# Antibody Fv variants against an Araneoidea death domain-containing protein

The target is a death domain-containing protein from Araneoidea.

Target sequence: MASYFIYIHQLPFQPRRELCRILDADTRWEELGGIHMDYDVKTLTLIGQVLQRDKSPTWELLNKYSEQNGTIKRLFVMLARMDHQRAMSVLKPYVEE

Starting Fv, numbered sequentially along each chain: VH: QVQLQESGPGLVKPSETLSLTCTVSGFSVSSYNVHWVRQAPGKGLEWLGVIQLNGKTYYNTPFTSRLTISVDTSKNQFSLKLSSVTAADTAVYYCAREDGNGLAHWGQGTLVTVSS VL: EIVLTQSPDFQSVTPKEKVTITCRASQSVYFFLHWYQQKPDQSPKLLIKHAKKLHSGIPSRFSGSGSGTDFTLTINSLEAEDAATYYCQQDLDEISTFGQGTKLEIK

Modelled complex:
Amino acid sequence: MASYFIYIHQLPFQPRRELCRILDADTRWEELGGIHMDYDVKTLTLIGQVLQRDKSPTWELLNKYSEQNGTIKRLFVMLARMDHQRAMSVLKPYVEE
Amino acid sequence: QVQLQESGPGLVKPSETLSLTCTVSGFSVSSYNVHWVRQAPGKGLEWLGVIQLNGKTYYNTPFTSRLTISVDTSKNQFSLKLSSVTAADTAVYYCAREDGNGLAHWGQGTLVTVSS
Amino acid sequence: EIVLTQSPDFQSVTPKEKVTITCRASQSVYFFLHWYQQKPDQSPKLLIKHAKKLHSGIPSRFSGSGSGTDFTLTINSLEAEDAATYYCQQDLDEISTFGQGTKLEIK
């Protein structure tokens, strides 16, 4: 069987939840989505509105990126370009193997 | 056990299309990325392109107009086509499987000579 | 395009000595840098993945270091069988590149 993770939908629940907790708390999901994923302001505004329903904007952002075949490696590189050490640490085991 | 093996004609005439297959065993073609790399005689390795497990392809910039990489899942085969070849395309051609951490599994390579 | 430049192009070394080979990237590739060994008439063989991780089955005399733009492959106590050409490769994004190679010969 394949032993490595490629796409964001393959990321296990626990690391995904932790990533969301980190990026929701510091609100850097906006930088991630707008600068690194090239989503426009309208899209980011809609994603952010999930906070009104007590839902994670990062979770919604990752769902949207996953629909475009976003990879865990690509996400890790985006976080590295943001110099986001805590978020990178969550993903590092899934990029290294 | 993982195996990859390249095959195709050893000689191709200039201006024609170079066509190779990479037959694989020991893994599902839909679970791994496969790369093509070539090496001209006495020269270094040159990365050509990749087909990802979702079918999407990416090509090295000089080859974007001439190179096609594809997969036939029913035959466990990857294919490479390089159009409008010249003598500069003479090389050993490799297919290699990505292990998420570089190219861990390589075929034996096949020499393709472009000559009249 | 990310260009990888290796140094030196050629090195002739005595067995048992320590050998270092460098790879410099034209822009940061973080730790997405791999090393390969290729002997004459053979396919390349993965040695080091992600700059520092020894691939399964590779002797411990091989090690890698570096991150960002500057990387080093080290062979501690060279053996005769290590005569080969060594390549670095980056796979930061979907398009990958190789260094030009470093040929290592035994005196």
């Amino acid at each position: 069987m394949a032993s490595y993770f490629i796409y964001i939908h393959q990321l296990p629940f626990q690391p995904r939840r932790e990533l969301c907790r980190i990026l929701d708390a510091d609100t850097r999901w906006e930088e991630l989505g707008g600068i690194h994923m090239d989503y426009d302001v309208k899209t980011l505004t809609l994603i952010g509105q999930v906070l009104q329903r007590d839902k994670s904007p990062t979770w919604e952002l990752l769902n949207k990126y996953s629909e475009q075949n976003g990879t865990i490696k690509r996400l890790f590189v985006m976080l590295a370009r943001m110099d986001h050490q805590r978020a990178m640490s969550v993903l590092k085991p899934y990029v290294e193997e | 056990q993982v195996q990859l093996q390249e095959s195709g004609p050893g000689l191709v005439k200039p201006s024609e299309t170079l066509s190779l297959t990479c037959t694989v065993s020991g893994f599902s073609v839909s679970s791994y990325n496969v790369h093509w790399v070539r090496q001209a005689p006495g020269k270094g390795l040159e990365w050509l392109g990749v087909i990802q497990l979702n079918g999407k392809t990416y090509y090295n910039t000089p080859f974007t107009s001439r190179l096609t990489i594809s997969v036939d899942t029913s035959k466990n085969q990857f294919s490479l086509k390089l159009s409008s070849v010249t003598a500069a395309d003479t090389a050993v051609y490799y297919c290699a499987r990505e292990d998420g951490n570089g190219l861990a599994h390589w075929g034996q390579g096949t020499l393709v000579t472009v000559s009249s | 395009e990310i260009v990888l430049t290796q140094s030196p192009d050629f090195q002739s070394v005595t067995p048992k000595e320590k050998v270092t080979i460098t790879c410099r990237a034209s822009q940061s590739v973080y730790f997405f840098l791999h090393w390969y060994q290729q002997k004459p008439d053979q396919s390349p063989k993965l040695l080091i993945k992600h700059a520092k991780k020894l691939h399964s089955g590779i002797p411990s005399r091989f090690s890698g270091s570096g991150s960002g733009t500057d990387f080093t492959l080290t062979i501690n106590s060279l053996e005769a069988e290590d005569a080969a050409t060594y390549y670095c490769q980056q796979d930061l994004d979907e398009i990958s590149t190789f260094g030009q190679g470093t040929k290592l010969e035994i005196k």

All structures and effects reported here come from computational prediction of the interface, not from measurement.

## 1. Light D93Y

In the starting Fv, the first incumbent, light D93 in CDR-L3 forms salt bridges with target R74 and R81. Computationally, the D93Y mutant binds far less favorably, and the edit is dropped. The mutant cannot be placed reliably on the target, plausibly because a neutral ring cannot replace the charge pairing with these arginines.

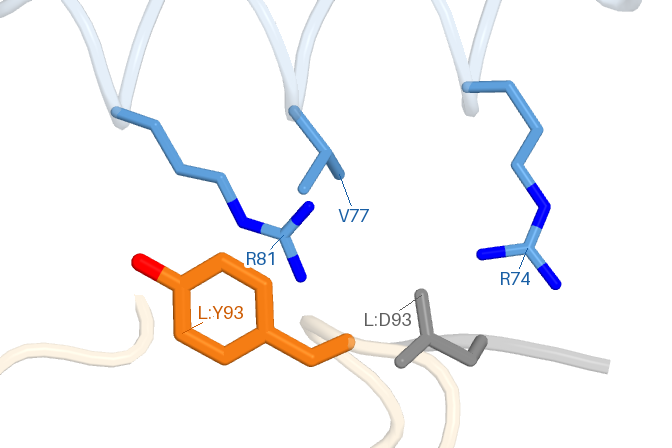
Light D93Y, with the old side chain in gray, the new one in orange, and target R74, V77 and R81 in blue. Only one of the repeated predictions is pictured each time, with dashes for its possible hydrogen bonds; only those that persist from model to model count as bonds in the text.

## 2. Light Y30I

Light Y30 in CDR-L1 rests against target A80. In the prediction, Y30I seems favorable to binding, and this mutant becomes the incumbent. The isoleucine lies against target F76, while light K53 gains a salt bridge to target E97 and light H50 loses contact with target V95. A compact aliphatic side chain probably suits this nonpolar helix face better than a long phenol.

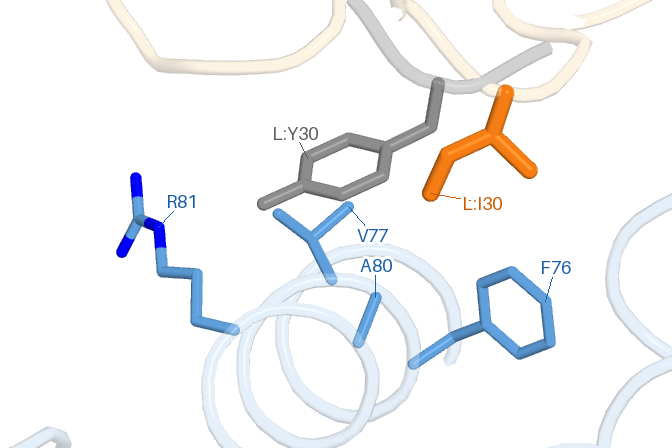
Light Y30I with target F76, V77, A80 and R81.

## 3. Heavy G100W

Heavy G100 in CDR-H3 has no stable contact with the target. The G100W mutant's predicted binding parallels that of the incumbent, which stays. Tryptophan reaches target I6, but this hydrophobic contact with a loop apparently adds little.

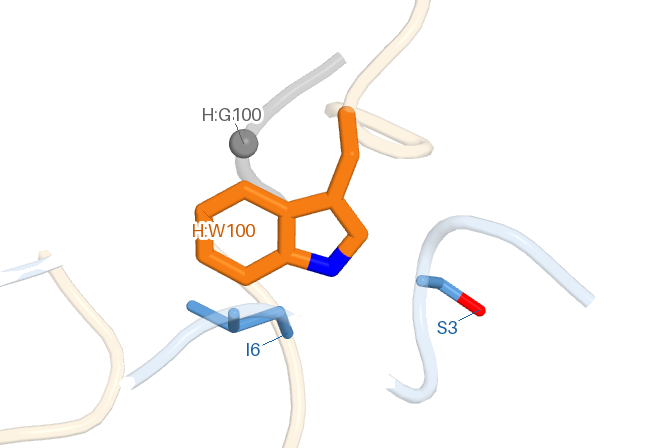
Heavy G100W with target S3 and I6.

## 4. Heavy V34L + heavy N101D

Heavy V34 in CDR-H1 makes no lasting target contact, and heavy N101 in CDR-H3 only grazes target E97. Relative to the incumbent, V34L + N101D is predicted to make a poorer binder, and the pair is set aside. Heavy L34 remains out of contact, heavy D101 brushes target E96, and light K53 loses its salt bridge to target E97. That loss may contribute, but neither edit can be singled out.

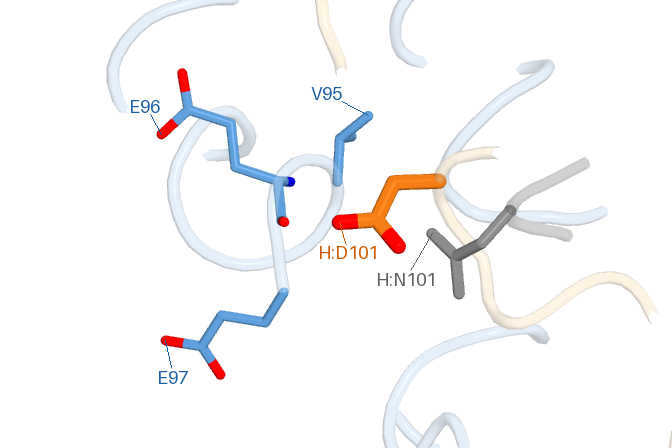
Heavy N101D with target V95, E96 and E97.

## 5. Light L92V

Light L92 in CDR-L3 sits against target V77. Bearing L92V, the Fv is predicted to bind much more strongly, and the edit joins light Y30I in the incumbent. Valine touches the same residue, so the contacts do not explain the large gain. Its shorter, β-branched side chain may let the loop settle more comfortably against the helix.

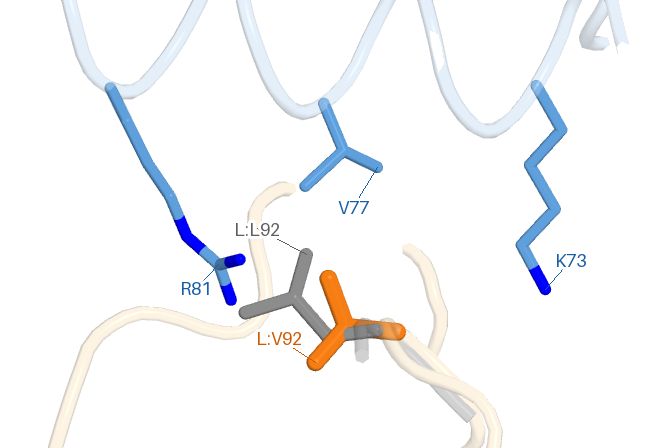
Light L92V with target K73, V77 and R81.

## 6. Light E94S

Light E94 in CDR-L3 lies along target R74 and forms a salt bridge with it. Introduced into the incumbent, E94S is a predicted setback for binding and is not kept. Serine holds no steady contact, probably because it lacks both the reach and the charge of glutamate.

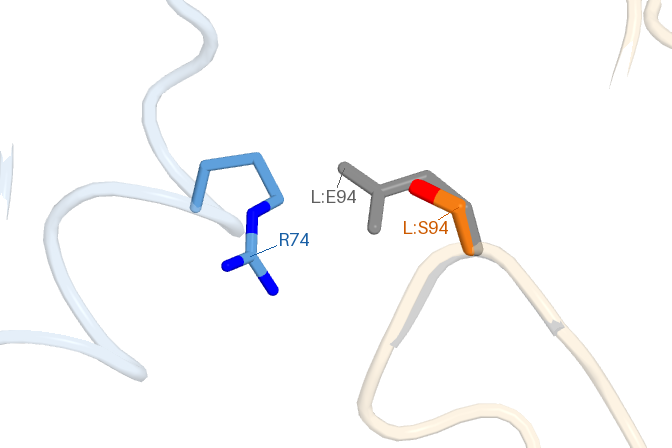
Light E94S with target R74.

## 7. Heavy Y32L + light D93Y

Heavy Y32 in CDR-H1 has no consistent target contact in the incumbent, while light D93 pairs with target R74 and R81. In the computation, the Fv carrying Y32L + D93Y compares very unfavorably, so the incumbent stands.

Heavy L32 also stays clear of the target. Light Y93 leans on target V77 and R81 and hydrogen-bonds to the latter, but the salt bridges are gone. Since D93Y alone is very damaging in mutant 1, it is the likelier cause.

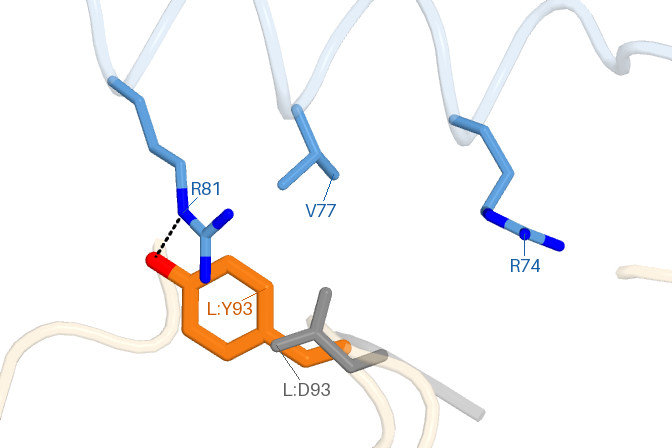
Light D93Y with target R74, V77 and R81.

## 8. Light I30Y

In the present incumbent, light I30 touches target V77 and A80. Restoring tyrosine with I30Y seems strongly unfavorable to modelled binding, so isoleucine stays. The tyrosine keeps only the contact with target A80. This agrees with mutant 2 and suggests that fit to the helix matters more here than side-chain size.

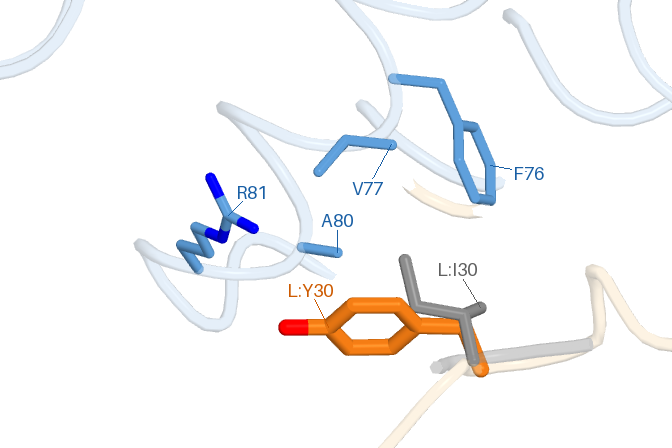
Light I30Y with target F76, V77, A80 and R81.

## 9. Light E94I

E94I puts a hydrophobic residue in place of light E94, which offers target R74 both packing and an opposite charge. The mutant's computed binding underperforms the incumbent's, and it is dropped. Isoleucine only skims the arginine. With serine also falling short, the acid itself is probably what this position contributes.

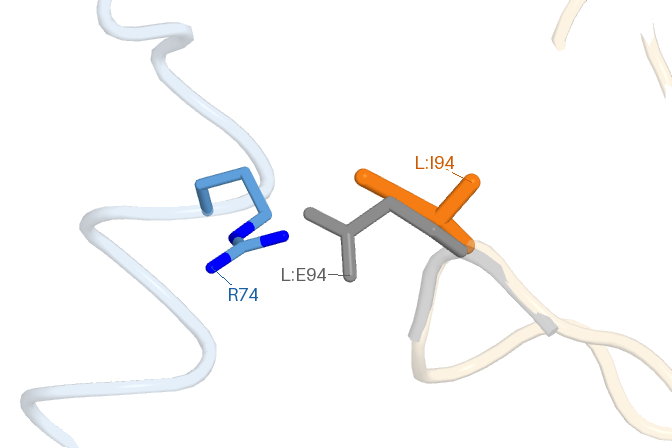
Light E94I with target R74.

## 10. Light D91S

Light D91 in CDR-L3 holds target K73 through a backbone hydrogen bond and a salt bridge. D91S is expected to make a roughly equivalent binder, and the incumbent keeps its aspartate.

The salt bridge disappears, but the backbone bond survives. Heavy N101 now touches and hydrogen-bonds to target K73, while light E94 loses its packing against target R74. The retained bond and the lysine's new partner may make up for the missing charge.

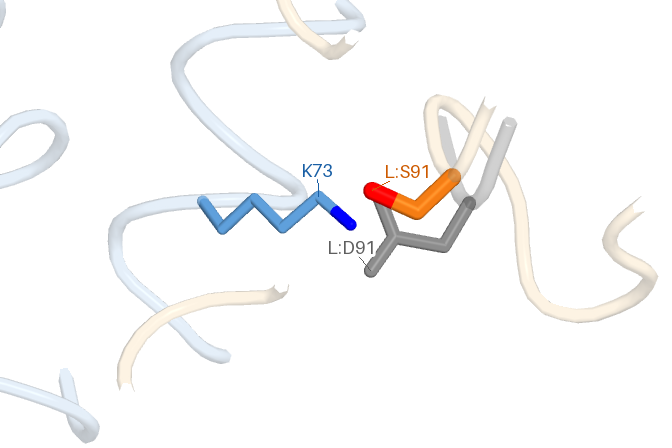
Light D91S with target K73.

## 11. Light F32Q

Light F32 in CDR-L1 nestles among target K73, F76, V77 and V95. With F32Q, the Fv is predicted to bind far less strongly, and the edit is discarded. No dependable binding geometry emerges. A polar amide is probably a poor substitute for a ring in this largely hydrophobic patch.

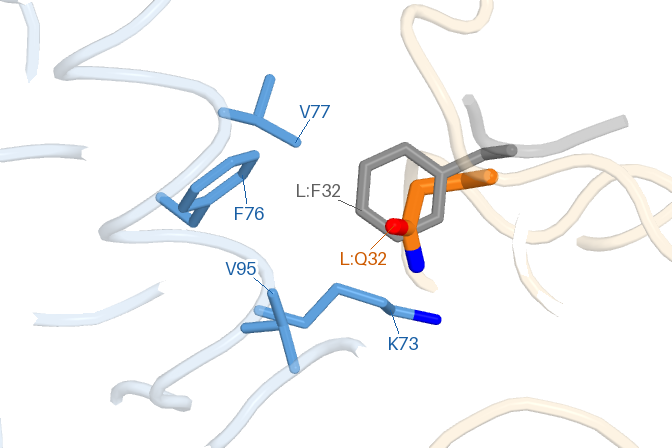
Light F32Q with target K73, F76, V77 and V95.

## 12. Light K53N

Light K53 in CDR-L2 forms a salt bridge with target E97. As modelled, K53N is a neutral change for binding, and the incumbent remains. Asparagine makes no stable contact, and light E94 no longer packs against target R74. An ion pair with the target's last residue may be too exposed and mobile to be worth much.

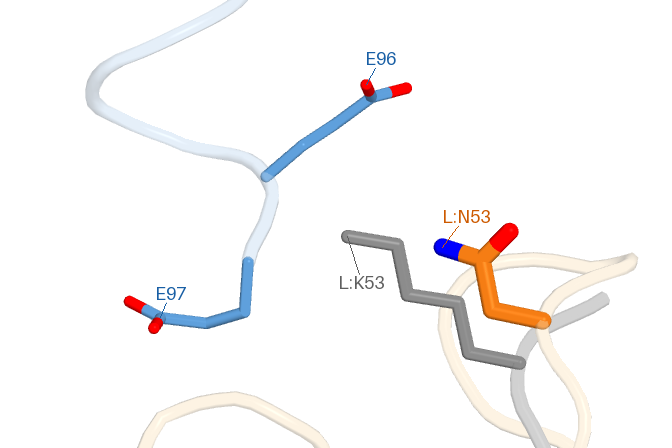
Light K53N with target E96 and E97.

## 13. Light F31G

Light F31 in CDR-L1 covers target F76, V95 and E96. Computationally, the F31G mutant binds less well than the incumbent and is not carried forward. Glycine keeps none of these contacts, and the packing of light E94 against target R74 also lapses. Lost nonpolar surface is the likely cost, perhaps along with a more flexible loop.

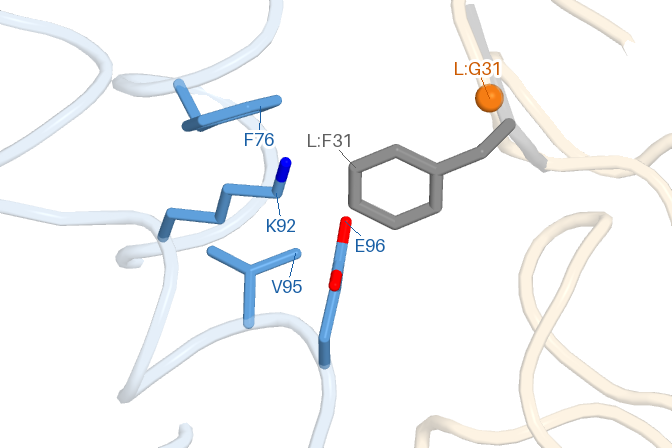
Light F31G with target F76, K92, V95 and E96.

## 14. Light F32S

F32S trades the light F32 ring, which contacts target K73, F76, V77 and V95, for a small hydroxyl side chain. The edit appears highly unfavorable to predicted binding, so phenylalanine stays. The mutant's position on the target is uncertain, but serine is presumably too small and polar to fill the vacated space.

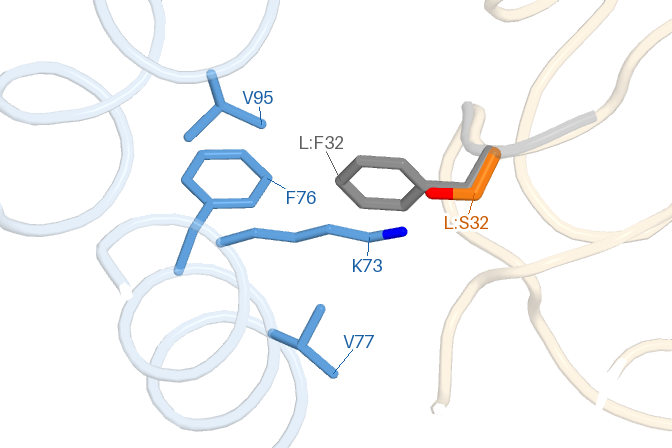
Light F32S, overlaid on the incumbent's pose, with target K73, F76, V77 and V95.

## 15. Heavy N101D + light D93E

Heavy N101 lightly touches target E96 in this incumbent, and light D93 bridges target R74 and R81. The N101D + D93E mutant is predicted to underperform the incumbent, and the pair is not adopted.

Heavy D101 still only grazes target E96, and light E93 keeps the salt bridges, though neighboring light E94 loses its packing on target R74. The longer acid may disturb the fit around the arginines, but the effects of the two edits cannot be separated.

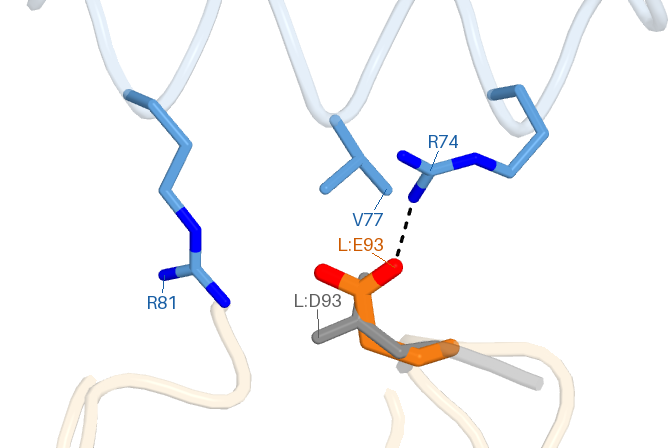
Light D93E with target R74, V77 and R81.

## 16. Heavy Y32M + light H50R

Heavy Y32 has no steady partner on the target, while light H50 in CDR-L2 rests on target E96. Relative to the incumbent, Y32M + H50R gives a poorer predicted binder, and neither edit is kept. Heavy M32 gains no contact, and light R50 lies against target E96 without forming a salt bridge. The contacts reveal neither the cause nor which edit is responsible.

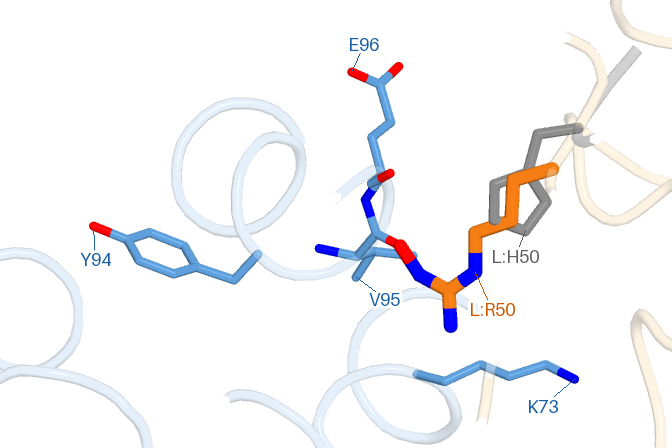
Light H50R with target K73, Y94, V95 and E96.

## 17. Light F32D

F32D places an acid where light F32 meets target K73, F76, V77 and V95. Bearing this edit, the Fv is expected to bind much more weakly, and the incumbent is unchanged. The prediction settles on no trustworthy complex. Despite the nearby lysine, burying a carboxylate among nonpolar side chains is probably costly, as is losing the ring.

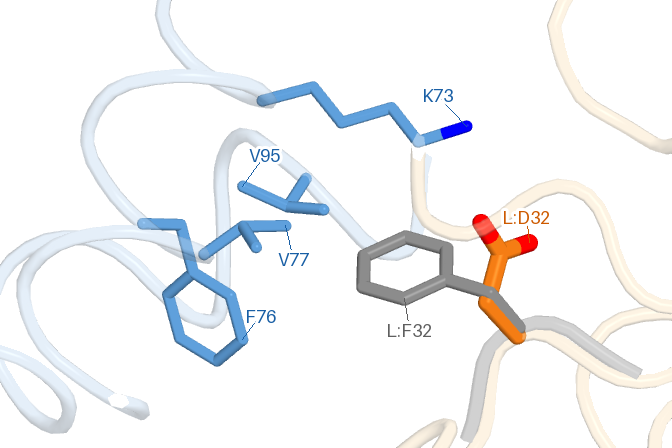
Light F32D, overlaid on the incumbent's pose, with target K73, F76, V77 and V95.

## 18. Heavy G100N + heavy N101D

In CDR-H3, heavy G100 lacks a stable target contact and heavy N101 merely brushes target E96. Introduced together, G100N + N101D is a predicted improvement for binding, and the mutant becomes the incumbent.

Heavy N100 hydrogen-bonds to the backbone of target V95 and E97 and packs against the latter. Heavy D101 lies against target K73 and forms a salt bridge with it, and heavy Y32 now touches target A2 and hydrogen-bonds to its backbone.

Heavy D101 makes no such salt bridge in mutants 4 and 15, so the new asparagine may position the loop for it. Neither edit is tested alone, however, and the credit belongs to the pair.

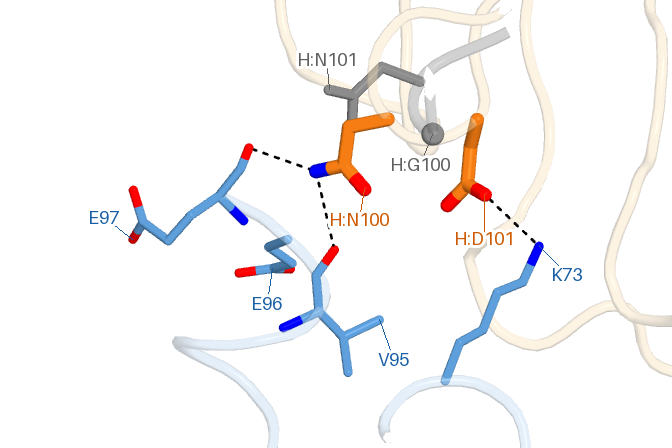
Heavy G100N + heavy N101D with target K73, V95, E96 and E97.

## The best design and what the target wants

Mutant 18 is the best design overall. It carries light Y30I + light L92V + heavy G100N + heavy N101D, has a confidently modelled interface, and is predicted to bind far better than the starting Fv.

Final sequence: VH: QVQLQESGPGLVKPSETLSLTCTVSGFSVSSYNVHWVRQAPGKGLEWLGVIQLNGKTYYNTPFTSRLTISVDTSKNQFSLKLSSVTAADTAVYYCAREDNDGLAHWGQGTLVTVSS VL: EIVLTQSPDFQSVTPKEKVTITCRASQSVIFFLHWYQQKPDQSPKLLIKHAKKLHSGIPSRFSGSGSGTDFTLTINSLEAEDAATYYCQQDVDEISTFGQGTKLEIK

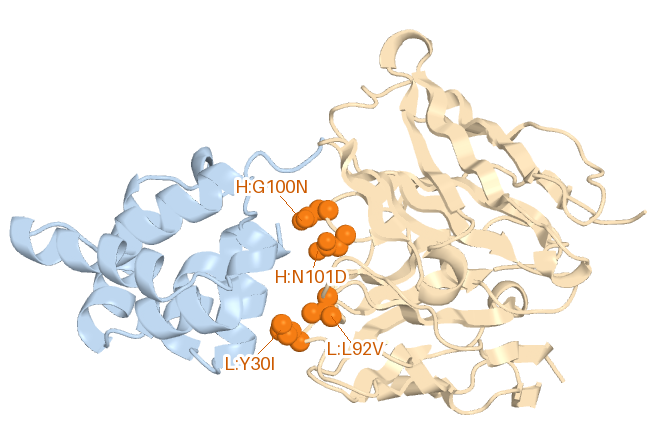
The whole final complex, with the target in pale blue, the Fv in pale orange, and side chains that differ from the start as orange spheres.

The predictions favor a hydrophobic center, supplied by the light chain, over target F76, V77, A80 and V95. Light F32 is especially sensitive, with glutamine, serine and aspartate all faring far worse, and the ring of light F31 is also worth keeping. Beside these rings, compact branched side chains do best: isoleucine over tyrosine at light 30, and valine over leucine at light 92.

Around that center, the predictions favor acids facing the target's basic helix, with light D93 on target R74 and R81 and light E94 on target R74. In CDR-H3 they favor heavy N100 and D101 as a pair, engaging the target's C-terminal backbone and K73. Not every salt bridge matters equally, since those of light D91 and light K53 can each be removed with little predicted effect.

Extra bulk from tryptophan at heavy 100 brings no computed benefit. The edits to avoid, according to the predictions, are polar or charged residues at light 32, glycine at light 31, tyrosine at light 30, and loss of the acid at light 93 or 94.